Questions on a Minibinder for an Acyl-CoA Thioesterase

How does a small protein hold a surface that is greasy in one place and charged in the next? The target, an acyl-CoA thioesterase from Sphingomonas, poses that problem. Its site has a β-strand whose backbone can pair with another strand, a helix carrying both aromatic and acidic side chains, and loops around them. A binder must cover the greasy parts without burying charge, and give the polar groups partners. Every structure and every binding effect described here is inferred by computation; none has been observed in an experiment.

Target sequence: MAFIRQTQVRFAHVDAAGIVFYPRYFEMVNAIVEDLFAACGEDFAELHLRQGKGVPTVNVAIDFTAPSRLGELLDFDLCLMRLGRSALTLGVEARCAGAQRLMGSVTLVRIDLASGASEAWPSDLATRLRNTLMDPAI

Starting design, a 71-residue minibinder and the first incumbent: MDPYLRTAVDYLIENGLPVHPPDDLRVRIDIDIEREDGELFATATIRIRVREGGRWREFVFRHRFPARDRQ

This is the structural model for those sequences.
Amino acid sequence: MAFIRQTQVRFAHVDAAGIVFYPRYFEMVNAIVEDLFAACGEDFAELHLRQGKGVPTVNVAIDFTAPSRLGELLDFDLCLMRLGRSALTLGVEARCAGAQRLMGSVTLVRIDLASGASEAWPSDLATRLRNTLMDPAI
Amino acid sequence: MDPYLRTAVDYLIENGLPVHPPDDLRVRIDIDIEREDGELFATATIRIRVREGGRWREFVFRHRFPARDRQ
Repeated sequence: MAFIRQTQVRFAHVDAAGIVFYPRYFEMVNAIVEDLFAACGEDFAELHLRQGKGVPTVNVAIDFTAPSRLGELLDFDLCLMRLGRSALTLGVEARCAGAQRLMGSVTLVRIDLASGASEAWPSDLATRLRNTLMDPAI
Repeated sequence: MDPYLRTAVDYLIENGLPVHPPDDLRVRIDIDIEREDGELFATATIRIRVREGGRWREFVFRHRFPARDRQ
């Protein structure tokens, strides 16, 4: 387990039956990806607004294996699947009380916003990403 | 949320994805975001697997749409 965050299922996430609507899971996953980068010293808002860089998602693929309900606590984990020059692929899984709810992957690319061109991860960020995603969760 | 993924997520929310499964239903959602001729497009592939009579049946829904930043 590399990077773990717990998300509570709230009214904003659920349909009339109190079950999480599938697109809301992607919002949860994206928030945790943002938390990962913040933990590595790369706040997405500062990166975008002040540095002219972005880390857009180019793929997300998730298998949903069981529904989640209002009030449940979802334990999300992110793990490193691949860290290339300009791309990052994270494995993602969510569990509730040990039971799997979803698993999949997210691929992000670092870009210069003005040109749209991909660019290399800064070496210190790449090191922090590896360390954060390889360390056991506490 | 990154703006590419936000646009795709907002589209899926607005267009009413299928209701949540019983235990014998599986859903996979795959979203690819690509650049084509300077424009961004998202392709959402939704695979719904239903278990009936001890076998799985699969339904695939695919939609391609412009991926735009939301302000």

In the starting model, the binder's first strand pairs with target strand residues Val58 to Phe64, while its first helix lies near the target's Pro23, Phe26, Glu27 and Asn30. Each design below is compared with the incumbent of its moment.

1. Binder Asp30, on the first strand, hydrogen-bonds to target Asn59 and rests against Ala61. Good or bad for binding: methionine in place of Asp30? Neither, by prediction; the two designs come out about level. Met30 keeps the Ala61 contact but loses the hydrogen bond, and small contacts by Tyr4, Leu5 and Ile31 go too. The methionine's greasy bulk may make up for the lost polar contact. The incumbent stays.

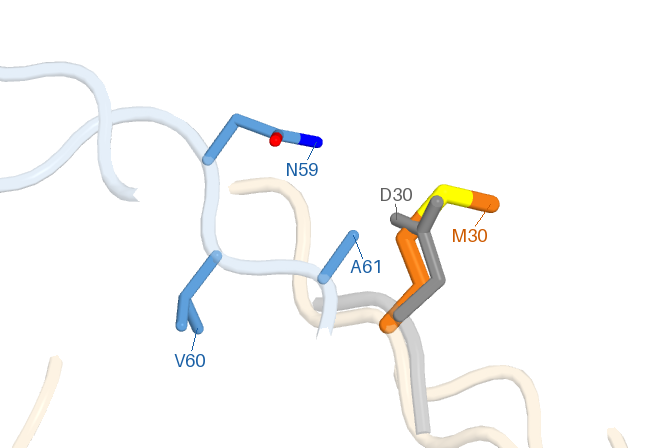
Methionine in place of binder Asp30, with the old side chain gray, the new one orange and target residues Asn59, Val60 and Ala61 blue. These views use one predicted model apiece and draw its polar contacts as dashes; the discussion ignores those that don't recur across predictions.

2. Binder Leu5, on the helix, touches target Asn30 and Thr57; Pro21, in a loop, touches Tyr22; Ile29, on the strand, sits among Tyr22, Phe26 and Phe64 and pairs with the backbone of Ile62. Any binding penalty from glutamate in place of Leu5, leucine in place of Pro21 and tryptophan in place of Ile29, all together? Yes, a large one is predicted. The model no longer places the binder reliably, so there are no new contacts to read. Glutamate's charge or tryptophan's size could be at fault, but the mutations cannot be separated. The incumbent stays.

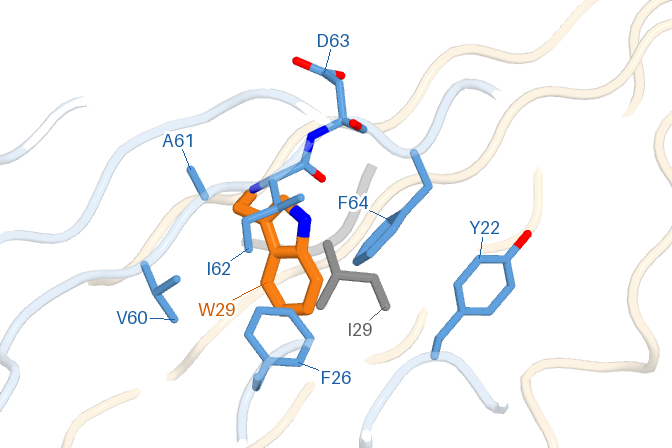
Tryptophan in place of binder Ile29, laid onto the earlier design's pose, near target residues Tyr22, Phe26 and Val60 to Phe64.

3. Binder Leu12 (helix) and Leu17 (loop) both lie against target Pro23, and Asp30 holds Asn59. Which direction does binding move with glutamate in place of Leu12, glutamine in place of Leu17 and valine in place of Asp30? Far downward, the model predicts, and again without a dependable pose. Since methionine at position 30 was neutral, suspicion falls more on the polar groups brought to greasy positions 12 and 17, though nothing here isolates them. The incumbent stays.

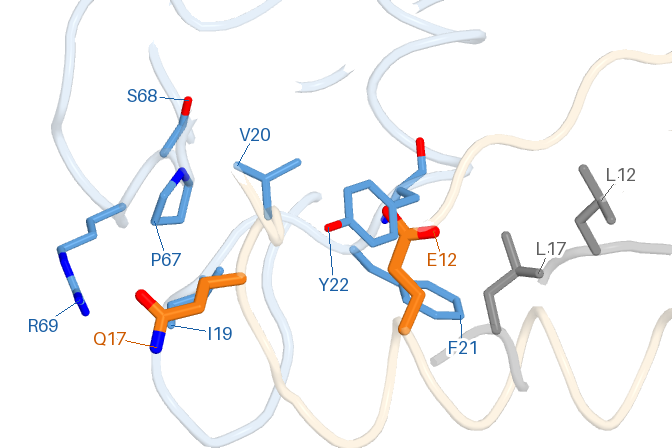
Glutamate in place of binder Leu12 and glutamine in place of Leu17, laid onto the earlier design's pose, near target residues including Phe21, Tyr22 and Pro67.

4. Binder Asp2, near the start of the chain, hydrogen-bonds to both the backbone and the side chain of target Thr57 and touches Pro56. Leu12 and Asp30 are as before. Is the variant with asparagine in place of Asp2, isoleucine in place of Leu12 and glutamate in place of Asp30 a stronger binder? No, it is predicted to bind about as well. Asn2 keeps only the bond to Thr57's backbone, Ile12 has no lasting contact, and Glu30 keeps both Asn59 and Ala61. The swaps are mild in size and polarity, which may be why little changes, though opposing effects could also cancel. The incumbent stays.

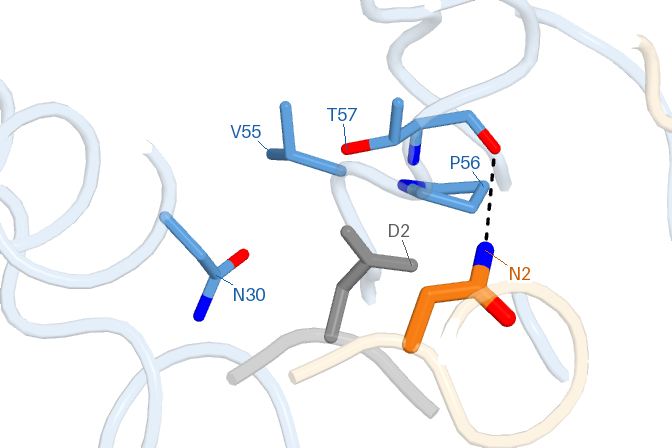
Asparagine in place of binder Asp2, near target residues Asn30, Val55, Pro56 and Thr57.

5. Good or bad for binding: methionine in place of Asp2, which gives up an acid that bonds to target Thr57? Neither good nor bad, by prediction. Met2 drops both hydrogen bonds and leans on Asn30 instead. Elsewhere, His20 loses its hydrogen bond to Asp15. Greasy contact may again stand in for polar contact. The incumbent stays.

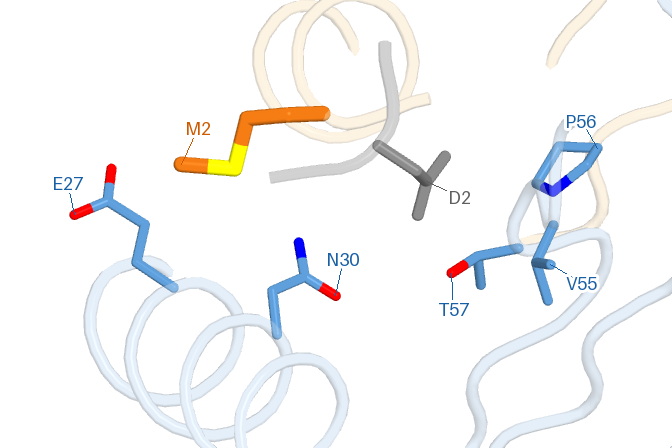
Methionine in place of binder Asp2, near target residues Glu27, Asn30, Val55, Pro56 and Thr57.

6. Binder Pro18 sits in the loop after the helix, only just within reach of target Tyr22. Any binding penalty from isoleucine in place of Pro18? Yes, a plain one is predicted, and the binder's placement becomes unreliable. So slight a contact does not explain the loss, and the cause stays open. The incumbent stays.

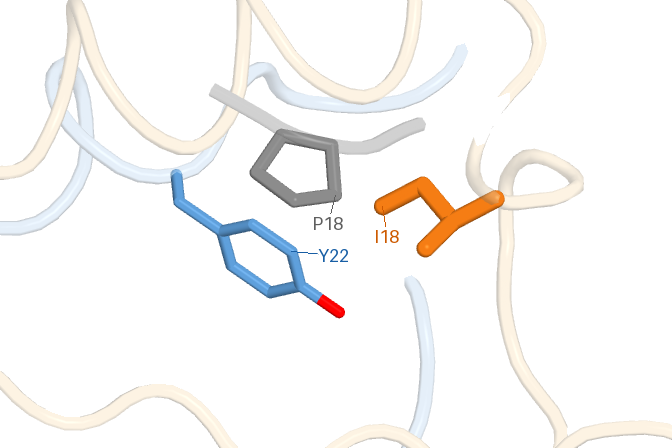
Isoleucine in place of binder Pro18, laid onto the earlier design's pose, near target Tyr22.

7. Which direction does binding move with isoleucine in place of Leu5, the helix residue beside target Asn30 and Thr57? Upward, by prediction, and plainly so. Ile5 leaves Asn30, keeps Thr57 and adds Phe26 and Val60. Val9 also reaches Tyr22, and the backbone of Val19 pairs with that of Tyr22, while Met1, Asp2 and Tyr4 each lose a contact. The two side chains are equally greasy and alike in size, so the gain probably comes from shape. This design becomes the incumbent, and Ile5 is carried forward.

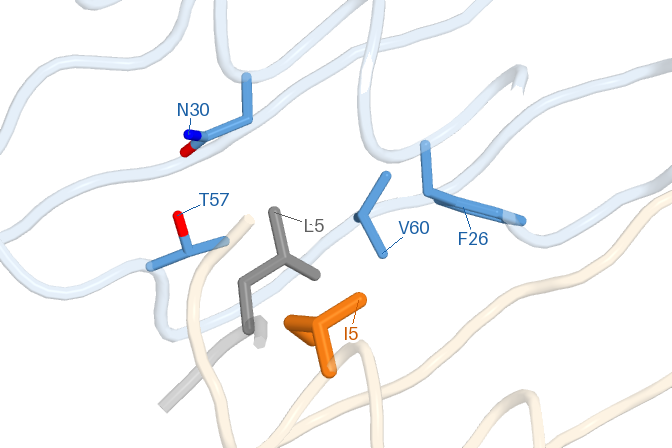
Isoleucine in place of binder Leu5, near target residues Phe26, Asn30, Thr57 and Val60.

8. Binder Val9, one helical turn along from Ile5, nestles against target Tyr22, Pro23 and Phe26. Is the variant with glutamate in place of Val9 a stronger binder? No, it is predicted to be weaker. The binder shifts, and Glu9 ends up merely near Ile19. Asp2 loses its bond to the backbone of Thr57, and Ile5 leaves Thr57 for Pro23. A negative charge is likely a poor match for so greasy a patch. The incumbent stays.

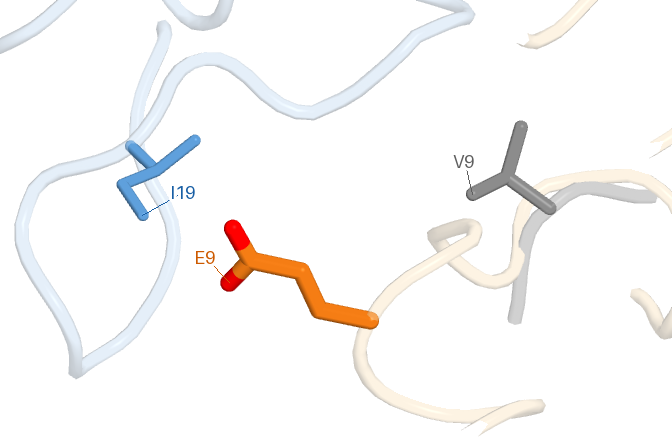
Glutamate in place of binder Val9, with the old binder laid onto the new pose, near target Ile19.

9. Binder His20, in the loop before the first strand, hydrogen-bonds to target Asp15 and touches Ile19 and Phe21. Good or bad for binding: tyrosine in place of His20? Bad, the model predicts, by a plain margin. Tyr20 finds no lasting contact, and binder Arg6 loses its salt bridge with Glu27. Tyrosine's greater size may not suit the space histidine filled. The incumbent stays.

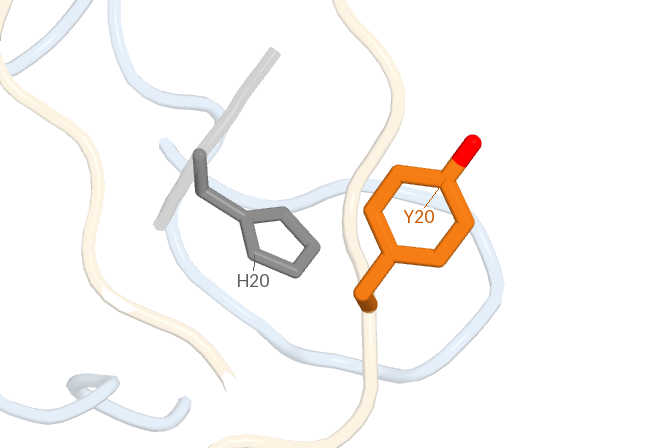
Tyrosine in place of binder His20, with the old binder laid onto the new pose and no target residue close enough to be drawn.

10. Binder Arg28, on the first strand, forms a salt bridge with target Asp63. Any binding penalty from glutamate in place of Arg28? None; a large bonus is predicted. The binder shifts, so that Glu28 hydrogen-bonds to Asn59 and lies on Ala61. In the new pose Arg26 takes over the salt bridge with Asp63, and Ile29 and Ile31 pair with the backbones of Val60 and Val58. A likely reason is charge: glutamate beside Asp63 would be repelled, whereas here it meets a neutral, polar partner. This is the new incumbent, carrying Ile5 and Glu28.

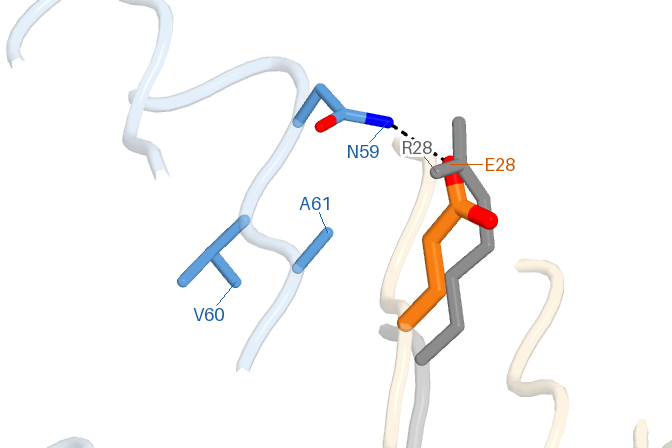
Glutamate in place of binder Arg28, with the old binder laid onto the new pose, near target residues Asn59, Val60 and Ala61.

11. Which direction does binding move with asparagine in place of Arg26, the residue now bridged to target Asp63? Nowhere, by prediction; it stays flat. Asn26 hydrogen-bonds to Asp63 and to the backbone of Ile62. Those polar contacts may be enough to replace the salt bridge. The incumbent stays.

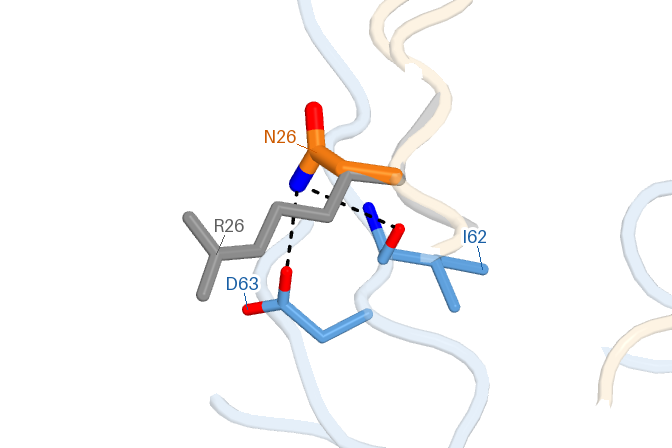
Asparagine in place of binder Arg26, near target residues Ile62 and Asp63.

12. In the incumbent, binder Ile5 touches target Thr57, Ile29 touches Phe26 and Val60, and Asp30 hydrogen-bonds to Asn59. Is the variant with glutamate in place of Ile5, valine in place of Ile29 and leucine in place of Asp30 a stronger binder? No, it is predicted to be weaker. Glu5 does hydrogen-bond to Asn30 and Thr57, Val29 keeps Phe26 and its backbone pairing, and Leu30 touches Asn59 without a hydrogen bond. The charge at position 5 may cost more than its new bonds return, but the three mutations came together. The incumbent stays.

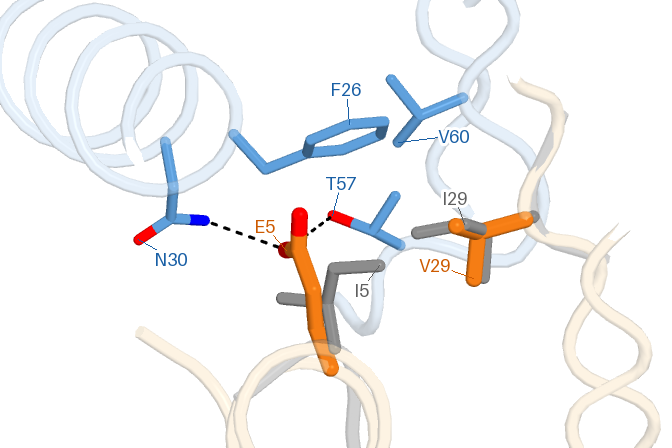
Valine in place of binder Ile29 and glutamate in place of Ile5, near target residues Phe26, Asn30, Thr57 and Val60.

13. Binder Leu17 hydrogen-bonds through its backbone to target Tyr22, Glu28 holds Asn59, and Ile31 pairs with and rests on Val58. Good or bad for binding: lysine in place of Leu17, with tryptophan in place of both Glu28 and Ile31? Bad, by prediction. The binder shifts; Lys17 and Trp28 make only glancing contact, while Trp31 reaches Pro56 and Ile111. Leu25 loses its backbone pairing with Phe64. Two large side chains on one strand may be hard to fit, though no single mutation can be blamed. The incumbent stays.

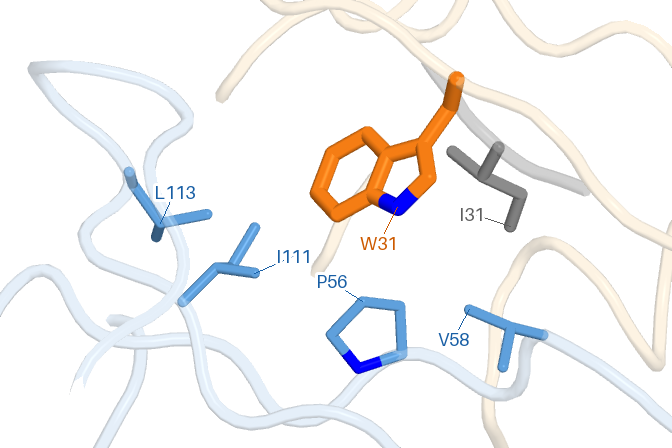
Tryptophan in place of binder Ile31, with the old binder laid onto the new pose, near target residues Pro56, Val58, Ile111 and Leu113.

14. Binder Pro22 and Asp23, in the loop before the first strand, and Arg62, on a later strand, have no lasting contact with the target. Any binding penalty from serine in place of Pro22, proline in place of Asp23 and lysine in place of Arg62? None; a plain bonus is predicted. The binder's new Pro23 touches target Thr65, Ser22 comes near Phe64 and Thr65, and Pro21 gains Tyr22 and Phe64. Lys62 still touches nothing. Replacing a charge with a greasy residue near Thr65 may help, but the credit remains shared. All three join Ile5 and Glu28 in the new incumbent.

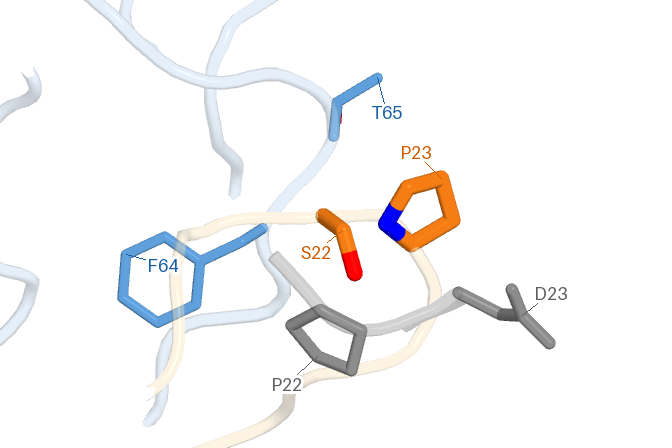
Proline in place of binder Asp23 and serine in place of Pro22, with the old binder laid onto the new pose, near target residues Phe64 and Thr65.

15. Binder Tyr11 faces no target residue, Ile13 touches target Pro23, and Arg26 bridges to Asp63. Which direction does binding move with lysine in place of Tyr11, leucine in place of Ile13 and lysine in place of Arg26? Nowhere, the model predicts. Leu13 spreads over Phe21, Pro23 and Arg24, while Lys26 stays against Asp63 without a salt bridge. Positions 13 and 26 keep their greasy and positive character, which may explain the small effect. The incumbent stays.

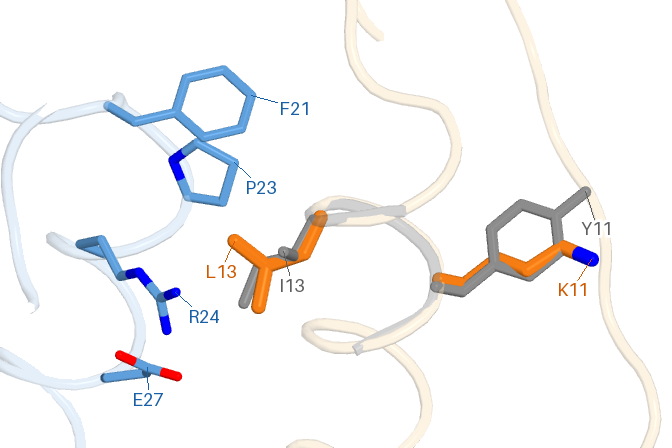
Leucine in place of binder Ile13 and lysine in place of Tyr11, near target residues Phe21, Pro23, Arg24 and Glu27.

16. Binder Arg35, at the far end of the first strand, only brushes target Ser115. Is the variant with isoleucine in place of Arg35 a stronger binder? No, it is expected to bind about as well. Ile35 settles on Ser115, but Leu40 loses Gly116. One small contact seems to be traded for another. The incumbent stays.

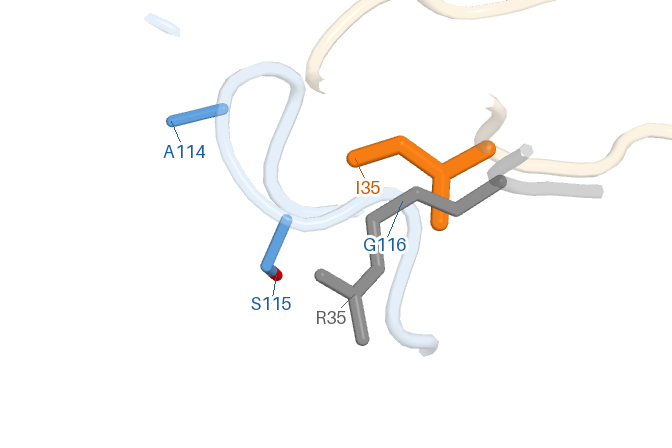
Isoleucine in place of binder Arg35, near target residues Ala114, Ser115 and Gly116.

17. Binder Val27 lies among target Tyr22, Phe26 and Phe64, and its backbone pairs with that of Ile62. Good or bad for binding: aspartate in place of Val27? Bad, and by a large predicted margin. The binder shifts, Asp27 pairs through its backbone with Phe64 instead, and its side chain has no lasting contact. A charge probably cannot replace a greasy side chain among these aromatic rings. The incumbent stays.

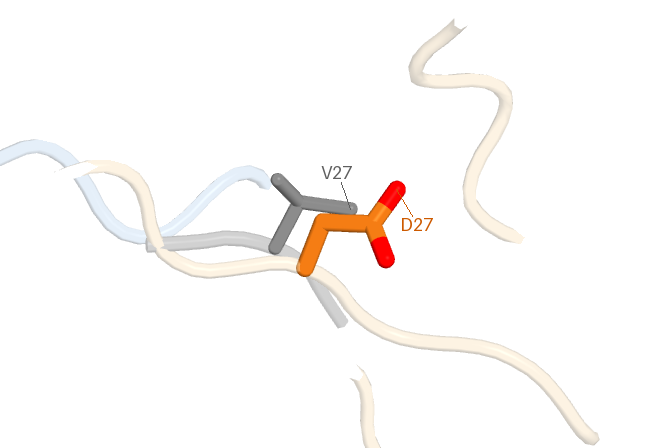
Aspartate in place of binder Val27, with the old binder laid onto the new pose and no target residue close enough to be drawn.

18. Any binding penalty from lysine in place of Ile31, which rests on target Val58 and pairs with its backbone? Yes, a plain one is predicted. Lys31 keeps both contacts and even adds a hydrogen bond to the backbone of Thr57, so the contacts alone do not explain the loss. One possibility is the cost of placing a charge against greasy Val58. The incumbent stays.

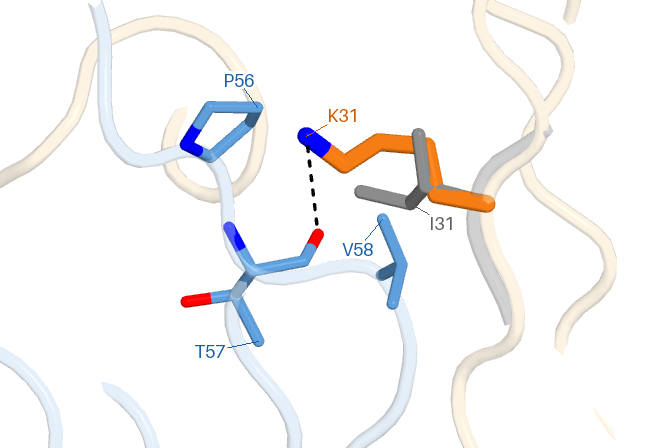
Lysine in place of binder Ile31, near target residues Pro56, Thr57 and Val58.

The best design overall is therefore the one carrying Ile5, Ser22, Pro23, Glu28 and Lys62, predicted to bind far better than the starting design.

Final design: MDPYIRTAVDYLIENGLPVHPSPDLRVEIDIDIEREDGELFATATIRIRVREGGRWREFVFKHRFPARDRQ

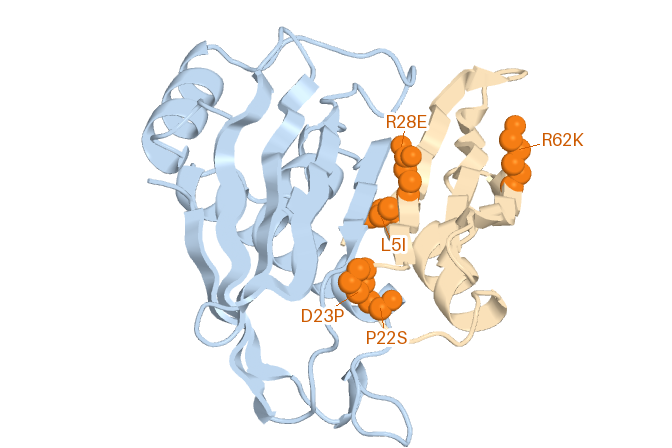
The whole final complex, with the target pale blue, the binder pale orange and the side chains that differ from the start shown as orange spheres.

What, then, does this target want from a binder? The predictions favor a strand that pairs with the target's Val58 to Phe64 and turns greasy, moderately sized side chains toward it. Val27 and Ile31 carry much of this: a charge is costly at either, most of all at 27. Tryptophan at 29 or 31 appears only in losing combinations, so bulk there is suspect rather than condemned.

Between those residues, polar groups should match their neighbors. Glutamate at 28 suits Asn59, and position 26 should offer Asp63 a positive or polar partner; arginine, asparagine and, within a combination, lysine all serve.

On the helix, the predictions favor isoleucine at 5 and a greasy residue at 9, where glutamate does harm. Glutamate at 5 or 12, and polar replacements for Leu17, occur only in losing combinations, so avoiding them is sensible but unproven. In the loops, Pro18 and His20 are best kept, and the serine-proline pair at 22 and 23 is worth keeping, though its separate contributions are unknown.

Positions 2, 30 and 35 look forgiving: each accepts a greasy replacement on its own with little predicted change. Effort is better spent on the greasy core of the strand and helix, and on keeping negative charge away from Asp63 and the aromatic residues.